The target was the CST complex subunit STN1 from Mesangiospermae, possibly a single domain of it.

Target sequence: MDASRYAHVKLLAADFLSLAVSSSAHPTISRHGRPIYRAEFVGIVVSRDHRPKLLRFLVDDGSGCVPCVLWLNHDLPSKSSAFASGDDLAASAARDHAGKVHLGVLVRVRGRVTVFRGELQITVKDVLVERDPNAEILHWLQCVKLARDCYDLPLAAAAAWRP

Starting nanobody (VHH), numbered sequentially rather than by an antibody scheme: QVQLVESGGGLVQPGGSLRLSCAASGIDISDFRIGWYRQAPGKQRELVARSLPSGTTYYADSVKGRFTISRDNDKSTVYLQMNSLKPEDTAVYYCNIFKLSLRTRTVFNSWGQGTQVTVSS

This is the structural model for those sequences.
């Protein structure tokens, strides 16, 4: 069982921007032959562009800029709430995340690795404001360590790594 | 190995100005990310200003329009010009320089010792 499909891979922006994108009609995004589905970044918001249906922003971690898209047009909510309007809850959650995205703010961003018009981006699931300035350095160290010890191991060794 | 020497802190009245300096003698800071942080008593250290190698700068909302980060690469020195100071700016201010070597996958991260800024009448 491949648990990596559901976990967020901790990446540096430079490593994200160098992910391999297959040229097929259904592009696969991979790192050293291993599919990457979800990723996590920590960095500073260096641009934002608020549009009616989405918020685009860039997260700069000192190694590069990660394009992020946060969708604001939620039509279908989580089915876990029977008492509130689903659109209201999803829209409220998206607005809450968007309200955290301001220039110069240190954020943790998690989401799906996607391609739009040939460019890699993150389709954002959540945004957390990182109030501890050391969180950025720790994320850098974790990215290096996890790449060496987990993500970049040969596939046979990676199977032994499973949780 | 790199020593960061901060100076320029002190006591100042509200509305006053200070210029903090951080000397990174002996290294070329042109490809470093530089930053100023502050820590008030009982609070966590927070980002005040950051400058990227590209020259792009970022500021905390609480200091935008009042503080300016800059660098002089020839002198290997980082500055923070602080204008229109308020009592809530009272804190220890720390200089930080940071660089990732992607080829060796190593992190260079160095902090200054801190300089006290006190804004009070």
């Amino acid at each position: 069982m491949d648990a990596s499909r559901y976990a967020h891979v901790k990446l540096l922006a430079a490593d994200f921007l160098s992910l391999a994108v297959s040229s097929s009609a259904h592009p696969t995004i991979s790192r050293h032959g291993r599919p990457i589905y979800r990723a996590e970044f920590v960095g500073i918001v260096v641009s934002r562009d608020h549009r009616p249906k989405l918020l685009r922003f860039l997260v700069d971690d000192g190694s590069g800029c990660v394009p992020c898209v946060l969708w604001l047009n939620h039509d279908l909510p989580s089915k876990s709430s029977a008492f509130a309007s689903g659109d209201d809850l999803a829209a409220s959650a998206a607005r809450d995340h968007a309200g955290k995205v301001h220039l110069g703010v240190l954020v943790r961003v998690r989401g799906r690795v996607t391609v739009f018009r040939g460019e890699l981006q993150i389709t954002v699931k959540d945004v957390l404001v990182e109030r501890d300035p050391n969180a950025e350095i720790l994320h850098w160290l974790q990215c290096v360590k996890l790449a060496r010890d987990c993500y970049d191991l040969p596939l046979a060794a990676a199977a032994a790594w499973r949780p | 190995q790199v020593q960061l020497v901060e100076s320029g802190g002190g006591l100042v009245q509200p509305g006053g100005s200070l210029r903090l300096s951080c000397a990174a003698s002996g290294i070329d800071i042109s490809d470093f990310r530089i930053g100023w942080y502050r820590q008030a008593p009982g609070k966590q250290r927070e980002l005040v200003a950051r400058s990227l190698p590209s020259g792009t700068t970022y500021y905390a909302d609480s200091v935008k329009g009042r503080f300016t980060i800059s660098r002089d690469n020839d002198k290997s020195t980082v500055y923070l010009q602080m204008n229109s100071l308020k009592p809530e700016d009272t804190a220890v201010y720390y200089c930080n320089i940071f660089k990732l070597s992607l080829r060796t996958r190593t992190v260079f991260n160095s902090w200054g010792q801190g300089t006290q800024v006190t804004v009070s009448s």

All structures and effects on binding described here were computed, not measured in an experiment.

## Round 1: L52→Y

In the presence of L52→Y, predicted binding to the target appeared diminished. In the binder's CDR2, L52 had only grazed target D60, and with tyrosine there the model could not place the nanobody reliably. The ring may have been too bulky for this spot. The starting design remained the current lead.

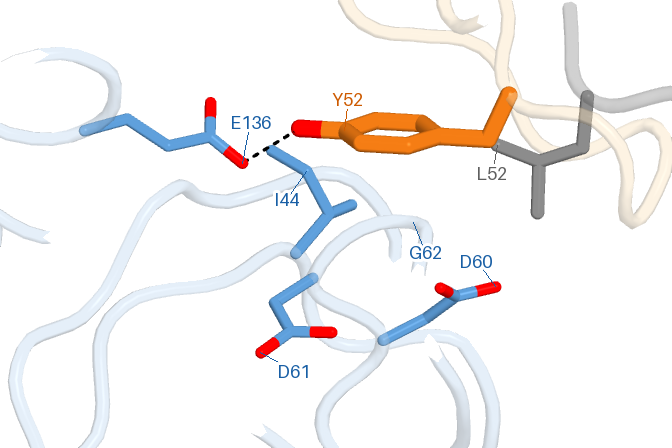
L52→Y, with the old side chain in gray, the new one in orange, and target residues I44, D60, D61, G62 and E136 in blue. Only one of the repeated predictions is pictured each time, with dashes for its possible hydrogen bonds; some don't hold up in repeat predictions, and the text doesn't count them.

## Round 2: R50→I

Per the model, R50→I probably impaired recognition of the target. R50, in CDR2, had rested against target I44 and formed a salt bridge with target E136, whereas the variant had no dependable binding geometry. Isoleucine offers a hydrophobic surface but lacks arginine's reach and charge, either of which may have mattered. The mutation was dropped.

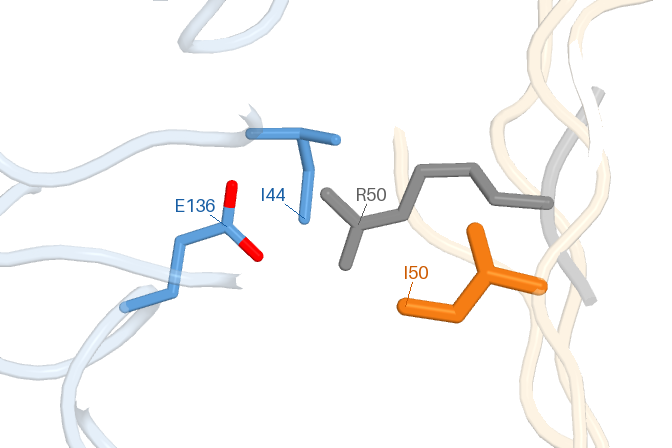
R50→I beside target I44 and E136.

## Round 3: R33→M

The R33→M variant was predicted to leave this binder about as able to bind the target as before. This CDR1 position traded its salt bridge with target E136 for packing against target D61 and G62, while binder L102 lost contact with target S63. The new packing may have offset those losses. The current lead kept R33.

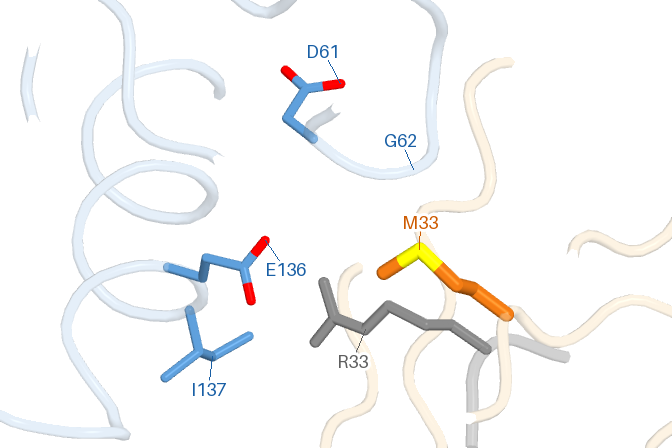
R33→M with target D61, G62, E136 and I137.

## Round 4: Y59→W

Y59→W appeared inconsequential for modelled binding. Both aromatic residues at this CDR2 position merely brushed target L103 and G104, so the larger ring presumably found little extra surface to bury. It was not carried forward.

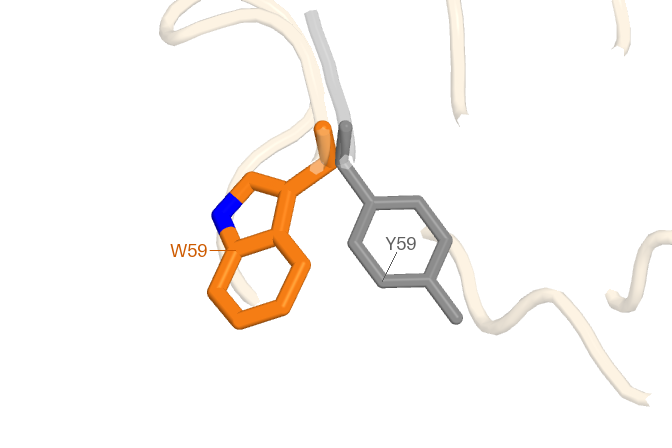
Y59→W, with no target residue near enough to be drawn.

## Round 5: R33→Y

With R33→Y in place, computed binding appeared weaker. The CDR1 arginine had paired with target E136, and the tyrosine variant could not be positioned with confidence. Since methionine had been tolerated, lost charge alone was an unlikely explanation. A rigid ring probably fitted poorly where slender, flexible chains could adapt. R33 stayed.

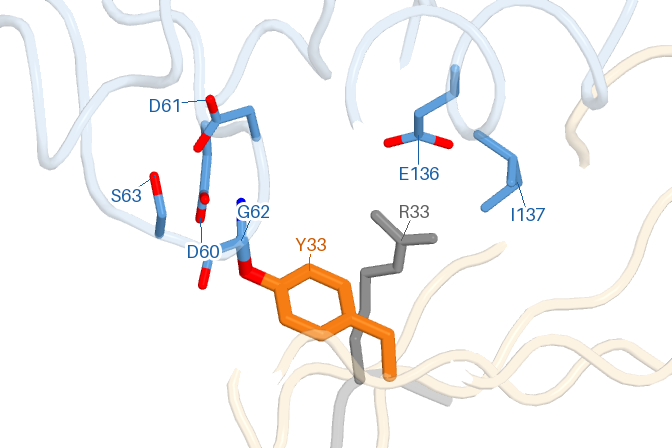
R33→Y among target D60, D61, G62, S63, E136 and I137.

## Round 6: L52→V

According to the model, L52→V probably left recognition of the target intact. The CDR2 leucine's marginal contact with target D60 gave way to no consistent contact at all. Together with round 1, this suggested that the position contributed little at this stage and tolerated modest trimming better than added bulk. The current lead was unchanged.

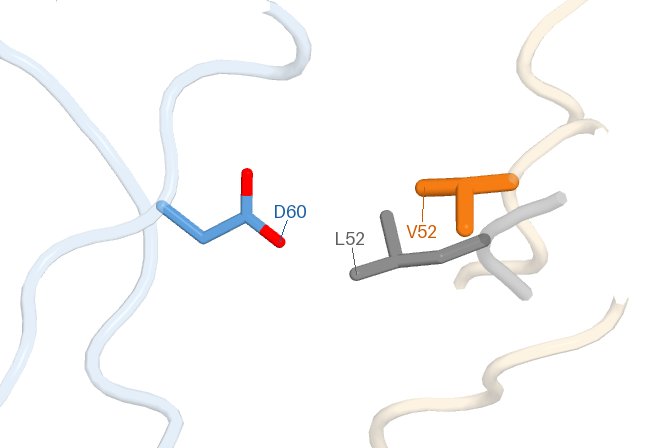
L52→V near target D60.

## Round 7: L52→A + Y58→F

The L52→A + Y58→F variant was expected to leave the nanobody less able to bind the target. In CDR2, L52 had skimmed target D60, while Y58 had lain against target I44, V46 and G104. The double mutant gave no trustworthy pose, so the effect of shortening the leucine could not be separated from that of removing the tyrosine hydroxyl. Neither mutation was kept.

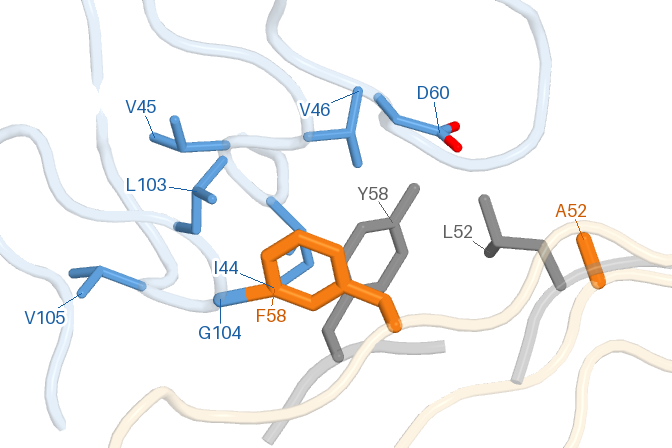
L52→A + Y58→F with target I44, V45, V46, D60, L103, G104 and V105.

## Round 8: L100→F

L100→F appeared to make little difference to predicted binding. The CDR3 leucine had leaned on target W140, whereas phenylalanine met target L12, and binder L102 lost its contact with target S63. One hydrophobic contact seemed to substitute for another without net gain. The current lead retained L100.

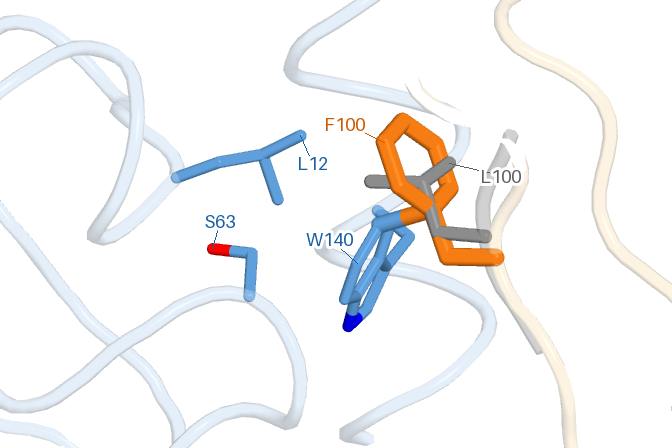
L100→F alongside target L12, S63 and W140.

## Round 9: L100→Q

In the presence of L100→Q, modelled binding appeared reduced. Leucine had supplied a nonpolar partner for target W140, and with glutamine the complex became uncertain. Burying an amide is costly unless it finds hydrogen-bond partners, which could explain why it fared worse than phenylalanine at this CDR3 site. The mutation was discarded.

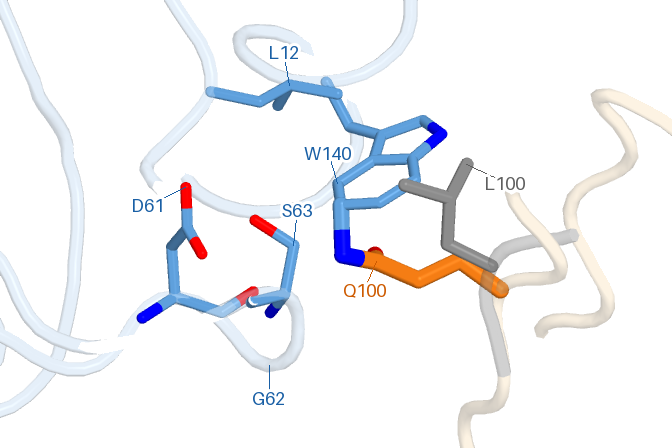
L100→Q with target L12, D61, G62, S63 and W140.

## Round 10: L100→S

Per the model, L100→S probably weakened recognition of the target. No reliable arrangement emerged to show what became of the leucine's contact with target W140. Serine is small and polar, so the result strengthened the inference that this position needed a sizeable hydrophobic side chain. L100 again stayed.

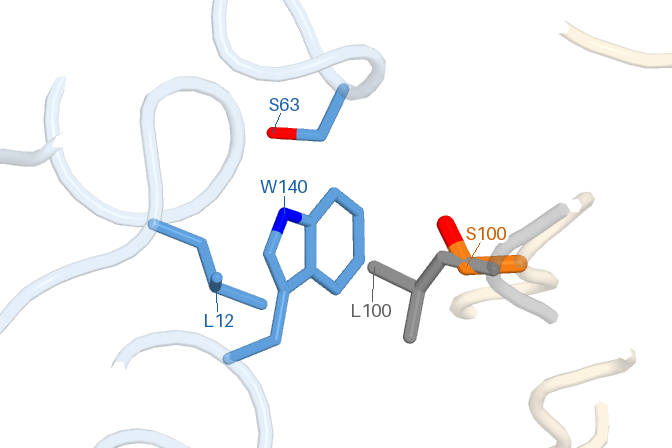
L100→S, with the variant laid onto the earlier design's pose, beside target L12, S63 and W140.

## Round 11: Y58→L + R105→W

The Y58→L + R105→W variant was predicted to leave this binder less able to engage the target. Y58 in CDR2 had covered target I44, V46 and G104. R105 in CDR3 had formed a salt bridge with target D15 and touched target V144, although it also sat near the like-charged target R31.

The variant could not be placed convincingly. Any relief of charge repulsion may have been outweighed by losing the salt bridge or the CDR2 ring, but neither mutation was tested alone. Both were dropped.

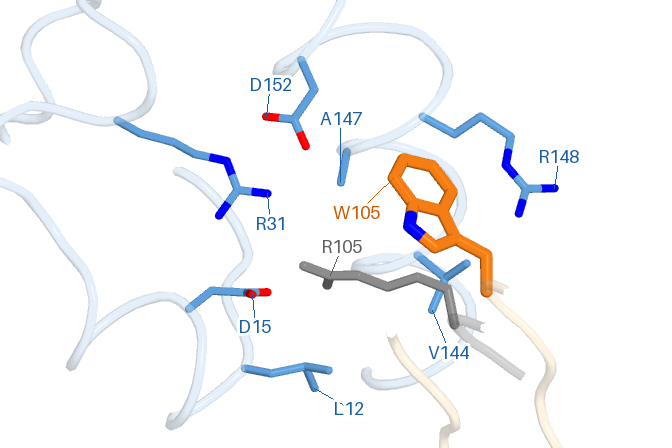
R105→W amid target L12, D15, R31, V144, A147, R148 and D152.

## Round 12: F98→L

F98→L appeared beneficial to predicted binding. The CDR3 phenylalanine had contacted I137 and W140 on a target helix, and leucine kept only the I137 contact. Elsewhere, binder D61 gained a contact with target L103, while binder Y37 lost its contact with target P133.

These changes did not clearly explain the gain, though a smaller hydrophobic side chain may have let the surfaces settle together differently. The variant became the current lead.

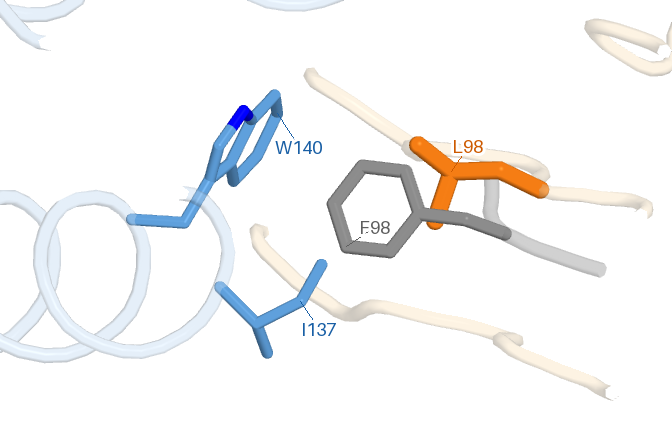
F98→L next to target I137 and W140.

## Round 13: T56→V

With T56→V added to the current lead, computed binding appeared enhanced. The CDR2 threonine had made no persistent contact, whereas valine nestled against target L103. The pose also shifted, separating binder R33 from target G62, binder Q44 from target R131, and binder L47 from target I44.

Valine resembles threonine in shape but has a methyl in place of the hydroxyl, which plausibly suited this nonpolar patch. V56 was carried forward with L98.

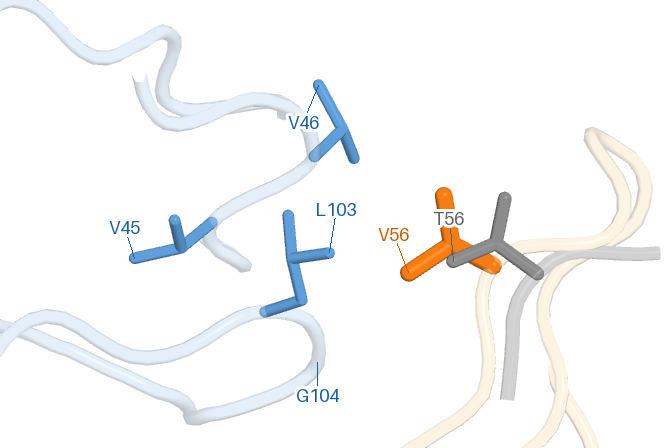
T56→V, with the old binder laid onto the new pose, near target V45, V46, L103 and G104.

## Round 14: Y58→H + L100→I

By the model's estimate, Y58→H + L100→I probably impaired recognition of the target. Binder Y58 by now lay against target G104 and V105, and histidine kept those partners. Binder L100 had reached target E136 and W140, while isoleucine met only W140.

The smaller, more polar ring in CDR2 or the altered branching in CDR3 could have loosened the packing, but their effects were not separable. The current lead was kept.

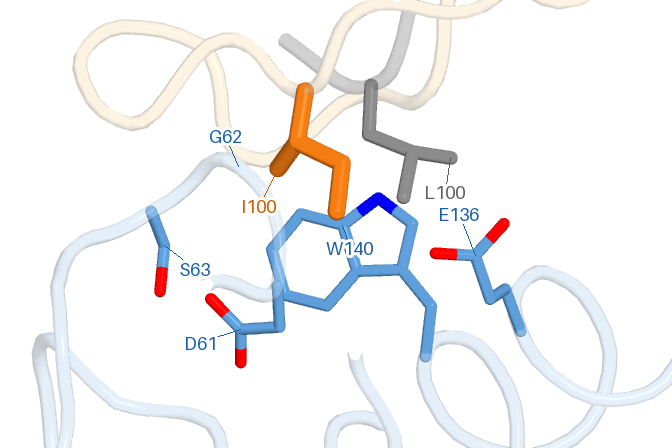
L100→I with target D61, G62, S63, E136 and W140.

## Round 15: Y58→W + S101→N

The Y58→W + S101→N variant was predicted to leave this binder far better able to bind the target. In CDR2, tryptophan rested on target G104 and V105, as tyrosine had. In CDR3, S101 had made glancing contact with target W140, and asparagine found no steady partner. New packing appeared between binder R33 and target E136, binder L47 and target P133, and binder L52 and target D60, while binder N109 parted from target I137.

A broad indole ring can lie closely over the backbone that a glycine leaves exposed, which offered one possible explanation. However, neither mutation was isolated, so the gain belonged to the pair. Both were kept.

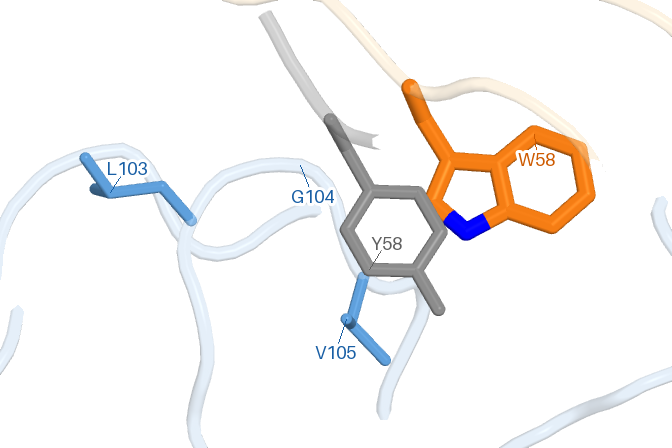
Y58→W beside target L103, G104 and V105.

## The final design

The best design carried T56→V + Y58→W + F98→L + S101→N. It was predicted to bind far better than the starting nanobody, and its interface was modelled with confidence.

Final sequence: QVQLVESGGGLVQPGGSLRLSCAASGIDISDFRIGWYRQAPGKQRELVARSLPSGVTWYADSVKGRFTISRDNDKSTVYLQMNSLKPEDTAVYYCNILKLNLRTRTVFNSWGQGTQVTVSS

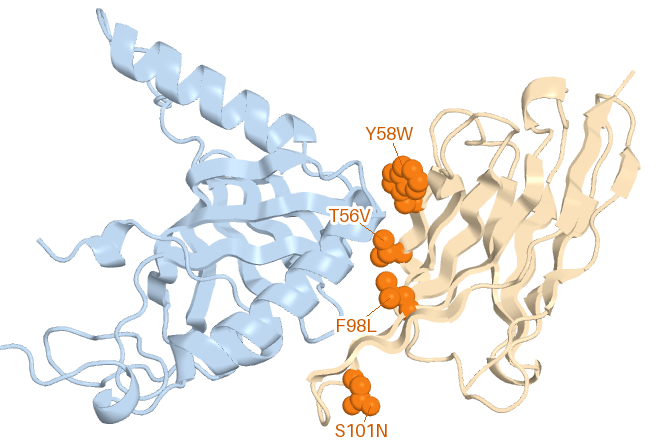
The whole final complex, with the target in pale blue, the binder in pale orange, and side chains that differ from the start as orange spheres.

## What the predictions favored

Along the target helix bearing I137, W140 and L141, the predictions favored hydrophobic CDR3 side chains. Binder L98, L100 and V107 gathered around target W140, with L100 also reaching target L12. Leucine was preferred to phenylalanine at binder position 98, while position 100 accepted either. Binder L102 met target A14 and S63, and framework residues Y37 and L47 covered target P133.

In CDR2, the favored design had a small nonpolar residue, V56, against target V46, and a large aromatic one, W58 (introduced together with N101), over target G104 and V105. Binder L52 lay against target I44 and D60.

Long, positively charged side chains supplied the polar contacts. Binder R33 formed salt bridges with target D60 and E136, although methionine had been tolerated there earlier, and binder R105 paired with target D15. Binder R50 ended up against target I44, with a hydrogen bond to the backbone of target G104.

On the binder, the predictions argued against tyrosine at 33 or 52, isoleucine at 50, and polar residues at 100. Smaller residues at 58 and tryptophan at 105 also warranted caution, though they were disfavored only as parts of double mutants.